Editing a minibinder against a Micrarchaeota HEPN domain

The surface this binder covers is mostly helical, with an accessible tryptophan and a methionine set among small nonpolar residues, polar groups and charges of both signs. It belongs to a HEPN domain-containing protein from unclassified Candidatus Micrarchaeota, and the sequence shown may be just one domain of that protein.

Target sequence: MKRNLSDLLRDNEVKAVKPDEEQAKDCIAVAERDLKASLANLKMGEFDWAFAVAYNAMIQATRALMLAEGYAPVGEAHHKAVVDYAWMKLGASAEGEAEFFEHARKKRHHVVYDKAGTVTRREAEEALTHATKLVAAIKNKLKR

Starting 64-residue binder: DLAAFVRRNPGDPDLTLRALRERARRGLAGPLQREMARALARGDLGEAVYYFFAYEREERRRRQ

Structure prediction before any mutation:
Amino acid sequence: MKRNLSDLLRDNEVKAVKPDEEQAKDCIAVAERDLKASLANLKMGEFDWAFAVAYNAMIQATRALMLAEGYAPVGEAHHKAVVDYAWMKLGASAEGEAEFFEHARKKRHHVVYDKAGTVTRREAEEALTHATKLVAAIKNKLKR
Amino acid sequence: DLAAFVRRNPGDPDLTLRALRERARRGLAGPLQREMARALARGDLGEAVYYFFAYEREERRRRQ
């Protein structure tokens, strides 16, 4: 079940901040460099890192949208809040990409805390494909 | 073994950043390590890790 903005604010997982277009542009630039770095690691056969970097691109792009709209994630649960924000804002127009983002969050948690070395080439490729589409969807929403 | 450490910690960017920054402080030789250092200065961990792995592979070839 995906929470709405009121839930995230009430639970102190997202906070209102002054909208910041310049910081949003910086986060998009990071996301775009991450997409390139993910592809480079994928081609070199470093699938765990290709996956992790593609996931970070999704995080950074969604942070850009949040900052442009006057919000920022708070505290230790910030990845989940970022994913829920993406669902809330993109679910109608980019549902597949938002859905994959939650899957990637769970997979990344597994890789970090349970077992490194389990990401396949196919999984890394899929992550990069979805991250590329999510970044594009967010850039479109920001009217860049 | 730094390469093994970096490879097994893809989800801990803070530990990886610190390890790569420590490596860069001990000396940089050649273009791949300089590119790694530039990526680290921008906070571009994915790019830094790519250049680190590329450097490690090049060094392994040279010693064999």

All the structures and binding effects described here are computed, and none is measured.

In the starting model, binder V6, P10, T16, L45, V49 and F53 gather around target W49. Binder helix 4 also lies against target M44, while binder R7 and R57 pair with target E46 and binder D44 pairs with target R33. Each variant is made from the best design so far, the incumbent, and compared with it.

1. R42L, in binder helix 3, ranks worse than the starting design. The arginine sits near target R33, so removing its charge might be expected to ease a repulsion, yet with leucine the binder cannot be placed reliably. The contacts do not explain the loss.

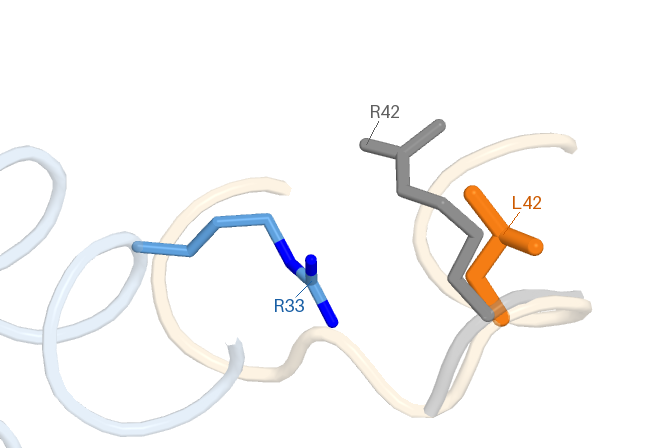
R42L near target R33, with the variant laid onto the earlier pose, the old side chain in gray, the new one in orange and the target in blue. Throughout, dashed lines are the polar contacts of just the one model drawn; the text goes by what most predictions agree on, which may be fewer bonds.

2. V49L, in helix 4, comes out far behind in the prediction. Binder V49 rests against target W49, and the leucine variant has no dependable docked position. Leucine is also hydrophobic but reaches farther and branches differently, which suggests that this spot is sensitive to shape.

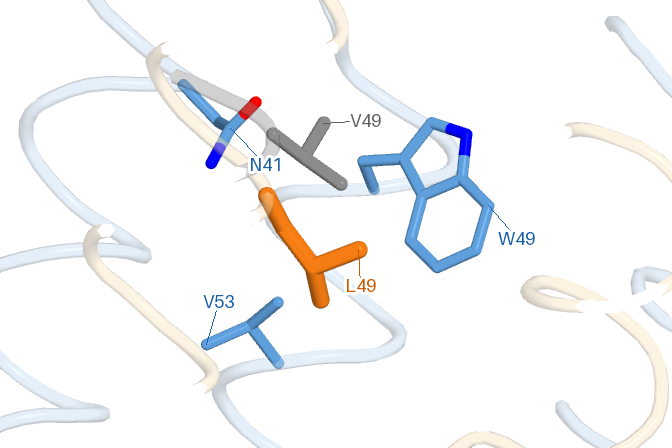
V49L with target N41, W49 and V53.

3. R8K, in helix 1, leaves the ranking about level, so the incumbent stays. Arginine and lysine both only graze target A116. Exchanging one long, positive side chain for another seems to matter little at this edge of the interface.

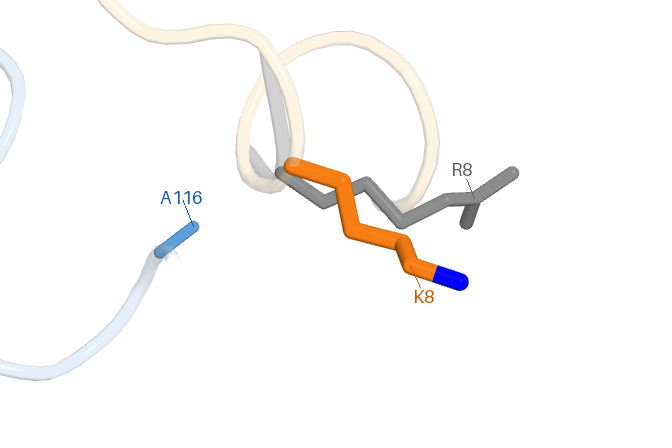
R8K beside target A116.

4. With R57K, in helix 4, computed binding is essentially unchanged, and the edit is not kept. The arginine forms a salt bridge with target E46, lies against target M44 and hydrogen-bonds to its backbone. Lysine holds no consistent contact, while binder R7 gains packing against E46. Either that compensates, or the R57 contacts are worth less than they appear.

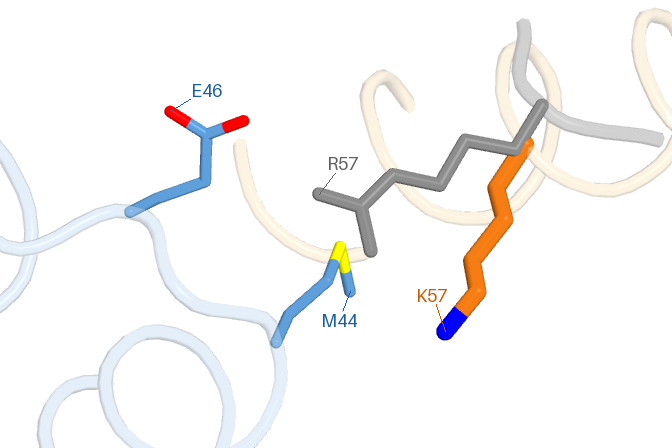
R57K with target M44 and E46.

5. R7H, in helix 1, sends computed binding down sharply. The arginine makes a salt bridge to target E46, and with histidine the model settles on no convincing complex. Histidine is shorter and mostly neutral, so it probably lacks both the reach and the charge for that pairing.

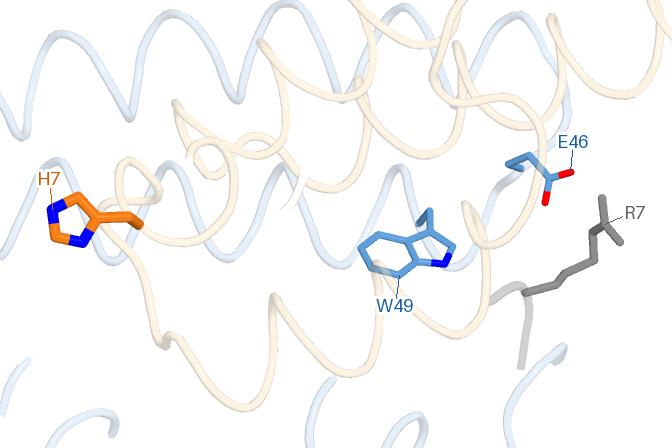
R7H with target E46 and W49, the variant overlaid on the earlier pose.

6. Y50K, in helix 4, ranks worse. The tyrosine covers target A40 and M44, whereas the lysine variant's placement is uncertain. A flexible, charged chain is plausibly a poor substitute for a broad ring on this nonpolar patch.

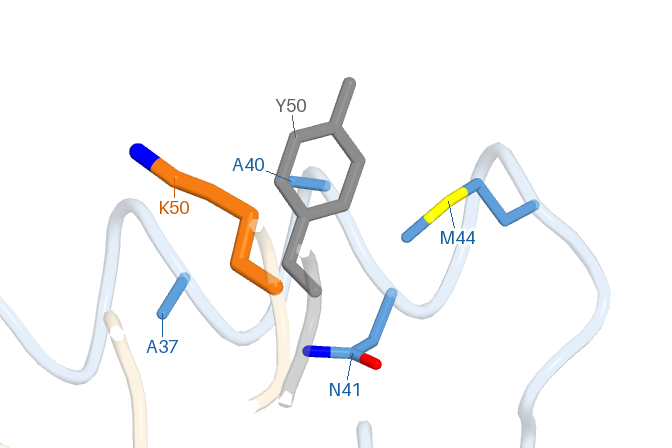
Y50K among target A37, A40, N41 and M44.

7. R8M comes out behind in the prediction. The arginine only brushes target A116, yet methionine leaves the binding arrangement in doubt. Since lysine is tolerated here, charge or polarity may be useful, though the direct contacts do not show why.

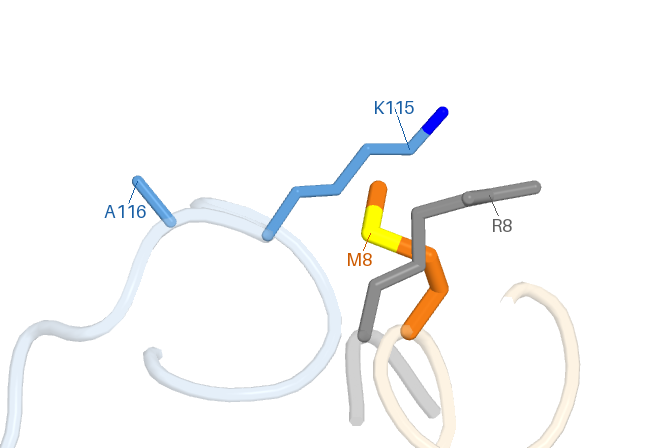
R8M near target K115 and A116.

8. F53H, in helix 4, ranks far better and becomes the incumbent. The phenylalanine touches target M44, E46 and W49. Histidine stays against M44 and E46, leaves W49 and hydrogen-bonds to target N41, as a phenyl ring cannot. The whole binder also shifts: its G43 backbone now hydrogen-bonds to target N56 and Q60, and its D44 meets target V30. Binder V6 loses its backbone hydrogen bond to W49, binder T16 comes off that ring, and binder R42 moves away from target R33. The gain likely reflects both the polar ring and the new seating.

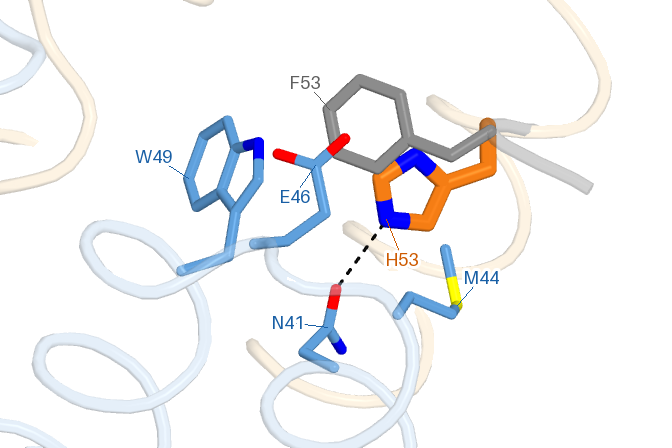
F53H with target N41, M44, E46 and W49.

9. E47A, in helix 4 of the design now carrying H53, falls far behind in the prediction. The glutamate makes only glancing contact with target R33, and alanine makes no lasting contact at all. So small a change hardly explains the loss, although longer-range attraction to R33 or support for the binder's own fold could be involved.

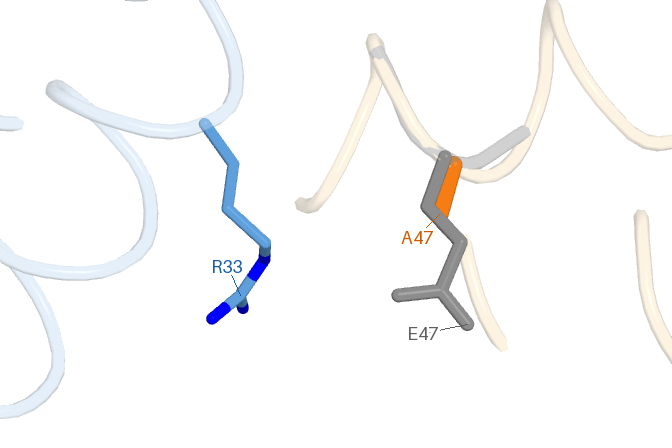
E47A beside target R33.

10. With G46H, in helix 4, computed binding goes down steeply. In the shifted pose, the glycine backbone hydrogen-bonds to target D34, having started out bonded to target N41. The histidine variant yields no trustworthy pose, probably because a backbone this close to the target leaves no room for a ring.

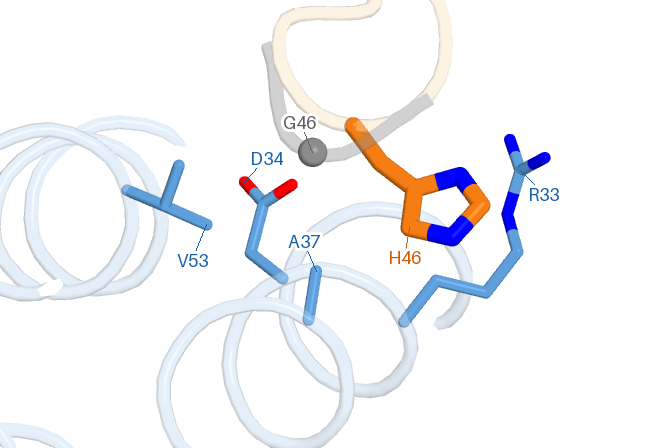
G46H with target R33, D34, A37 and V53.

11. G11F, in the loop after helix 1, comes out ahead in the prediction and joins H53 in the incumbent. Glycine offers only a backbone hydrogen bond to target R108. Phenylalanine keeps that bond and settles against target D48, F51, A52, R108, V111 and V119. This glycine apparently faces a vacant, largely nonpolar pocket that a ring can fill.

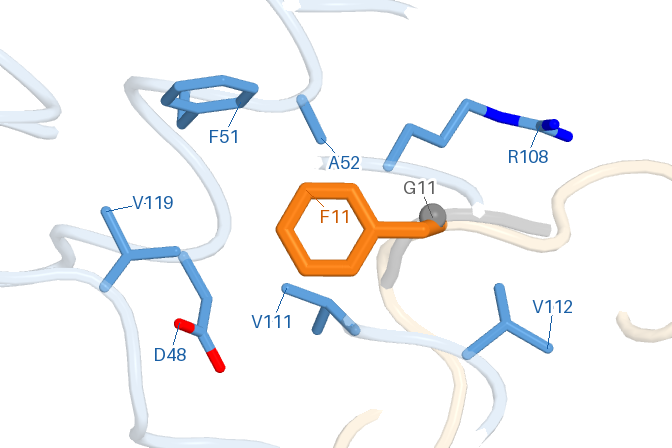
G11F among target D48, F51, A52, R108, V111, V112 and V119.

12. F11L ranks worse than the new incumbent. Leucine retains the backbone bond and the packing against target F51, A52, R108 and V111, but no longer reaches target D48 or V119. The smaller side chain seems to fill the pocket less completely.

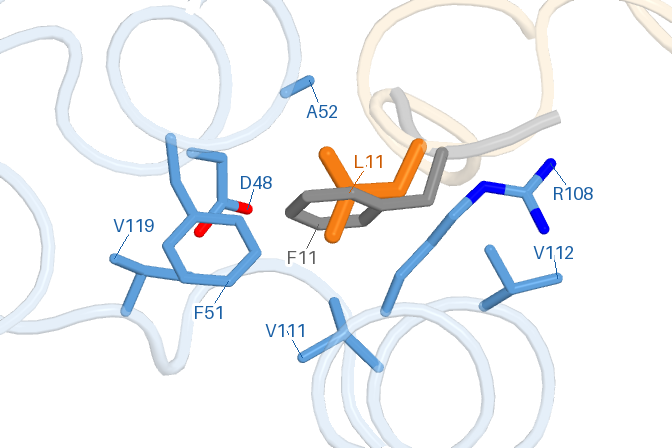
F11L among target D48, F51, A52, R108, V111, V112 and V119.

13. L45F, at the start of helix 4, lowers computed binding by a wide margin. Leucine sits against target A52, V53 and N56. Phenylalanine keeps these and adds target W49, but binder P10 loses touch with target A116. The extra bulk may lever the binder out of its preferred position, outweighing the added contact.

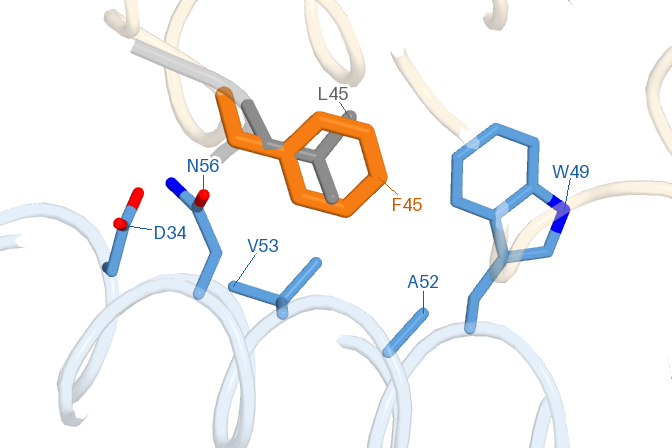
L45F with target D34, W49, A52, V53 and N56.

14. F11W comes out behind in the prediction. Tryptophan preserves the backbone bond and most of the phenylalanine's packing, adding target K107 and V112 while giving up target D48. Next door, binder P10 loses target D48 and A116. The larger ring appears to fit only at its neighbour's expense.

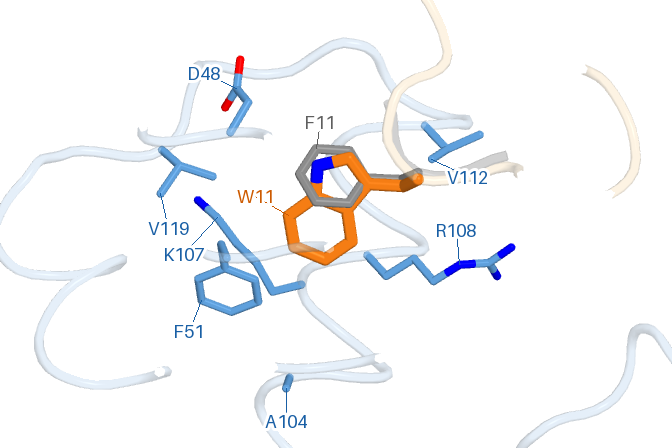
F11W with target D48, F51, A104, K107, R108, V112 and V119.

15. With R7S, computed binding goes down. The salt bridge to target E46 disappears, and serine finds no stable partner. Binder P10 also loses target D48 and A116, and binder F11 loses target V119, suggesting that the arginine helps hold the following loop in place.

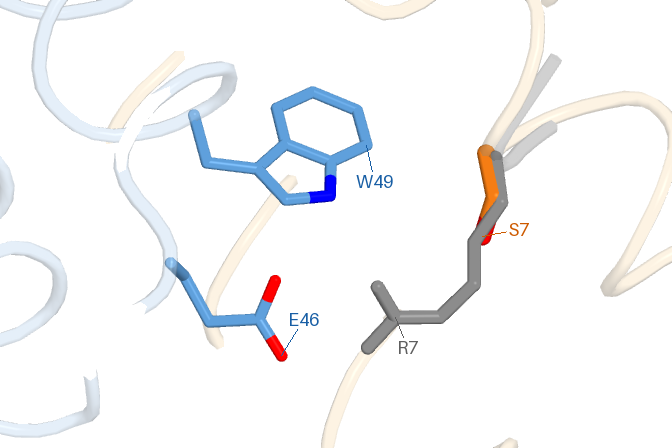
R7S with target E46 and W49.

16. R7W ranks far worse. Tryptophan gives up the salt bridge to target E46 and only skims target W49. Binder L45 gains contact with W49, but binder V6 loses it, and binder P10 leaves target A116. Histidine, serine and tryptophan differ widely in size and all lose, which points to a need for arginine's charge and reach.

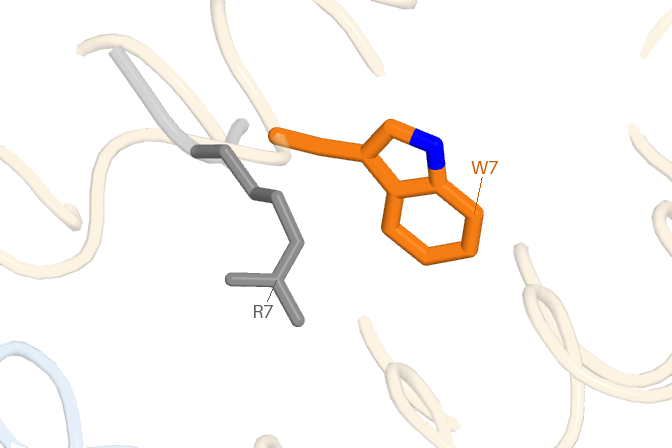
R7W with the old binder laid onto the new pose and no target residue near enough to draw.

17. V49A puts the design far behind in the prediction. Alanine still touches target W49, and binder L45 and H53 now meet that ring too. However, binder E56 comes near the like charge of target E46, binder P10 and F11 both lose target D48, and P10 loses target A116. Given the earlier leucine result, valine looks like a spacer whose size sets how the binder sits.

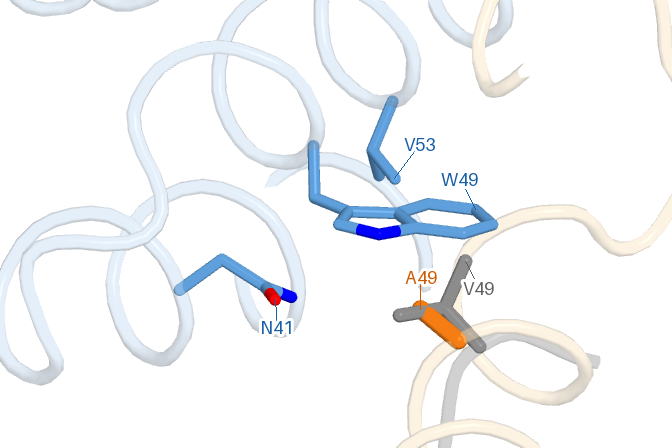
V49A with target N41, W49 and V53.

18. P10A, in the loop after helix 1, ranks much worse. Proline nestles against target D48, W49 and A116, whereas alanine makes only a backbone hydrogen bond to target R108. The surroundings rearrange: binder R7 and F11 move onto W49 as binder V6 leaves it, binder D12 meets target V112, and F11 loses target D48 and F51. Proline's rigid ring probably shapes the loop that aims F11 into its pocket.

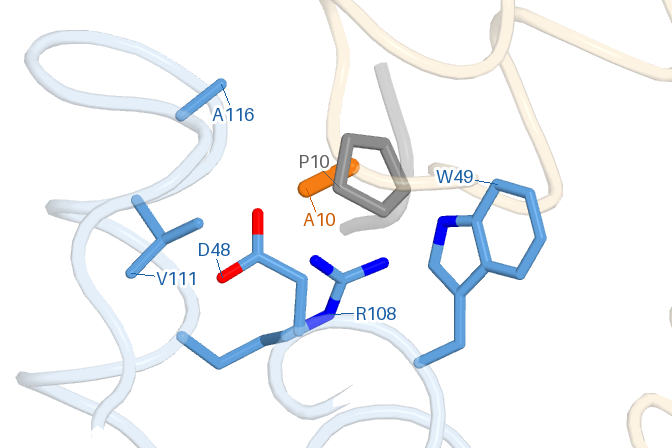
P10A with target D48, W49, R108, V111 and A116.

19. For P10K, computed binding drops a long way. Lysine trades the proline's contacts with target W49 and A116 for a salt bridge to target D48, packing against D48 and V111, and a backbone bond to target R108. Yet the neighbouring binder residues rearrange as they do with alanine, and F11 again loses D48 and F51. A new charge pair apparently cannot make up for the altered loop.

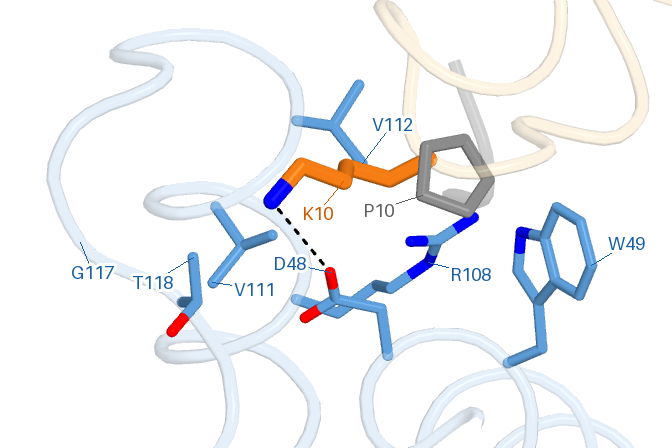
P10K with target D48, W49, R108, V111, V112, G117 and T118.

The best design overall is G11F/F53H. It ranks far better than the start, and its interface is predicted with confidence.

Final sequence: DLAAFVRRNPFDPDLTLRALRERARRGLAGPLQREMARALARGDLGEAVYYFHAYEREERRRRQ

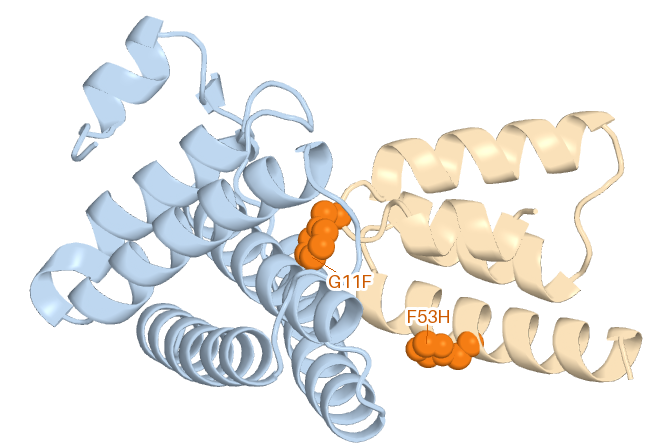
The whole final complex, with the target in pale blue, the binder in pale orange and the G11F/F53H side chains as orange spheres.

The predictions favor a binder that fits closely around target W49, using V6, P10, V49 and F52, and is anchored on either side. In the loop, they favor proline at binder position 10 and phenylalanine at 11, where it suits the pocket by target F51, V111 and V119 better than glycine, leucine or tryptophan. At position 53 they prefer histidine, a ring that can lie against target M44 while hydrogen-bonding to target N41. Helix 4 does best with glycine at 46, leucine at 45 and valine at 49, and tyrosine beats lysine at 50 in the starting pose.

Among the binder's charged residues, the predictions favor keeping R7 opposite target E46, along with E47 and R42, whose value the contacts leave unexplained. Lysine is tolerated at 8 and 57, at least in the starting design. The changes to avoid are added bulk at 45 or 46, a larger or smaller residue at 49, loss of the charge at 7 and replacement of the proline at 10, even when the substitute makes new contacts of its own.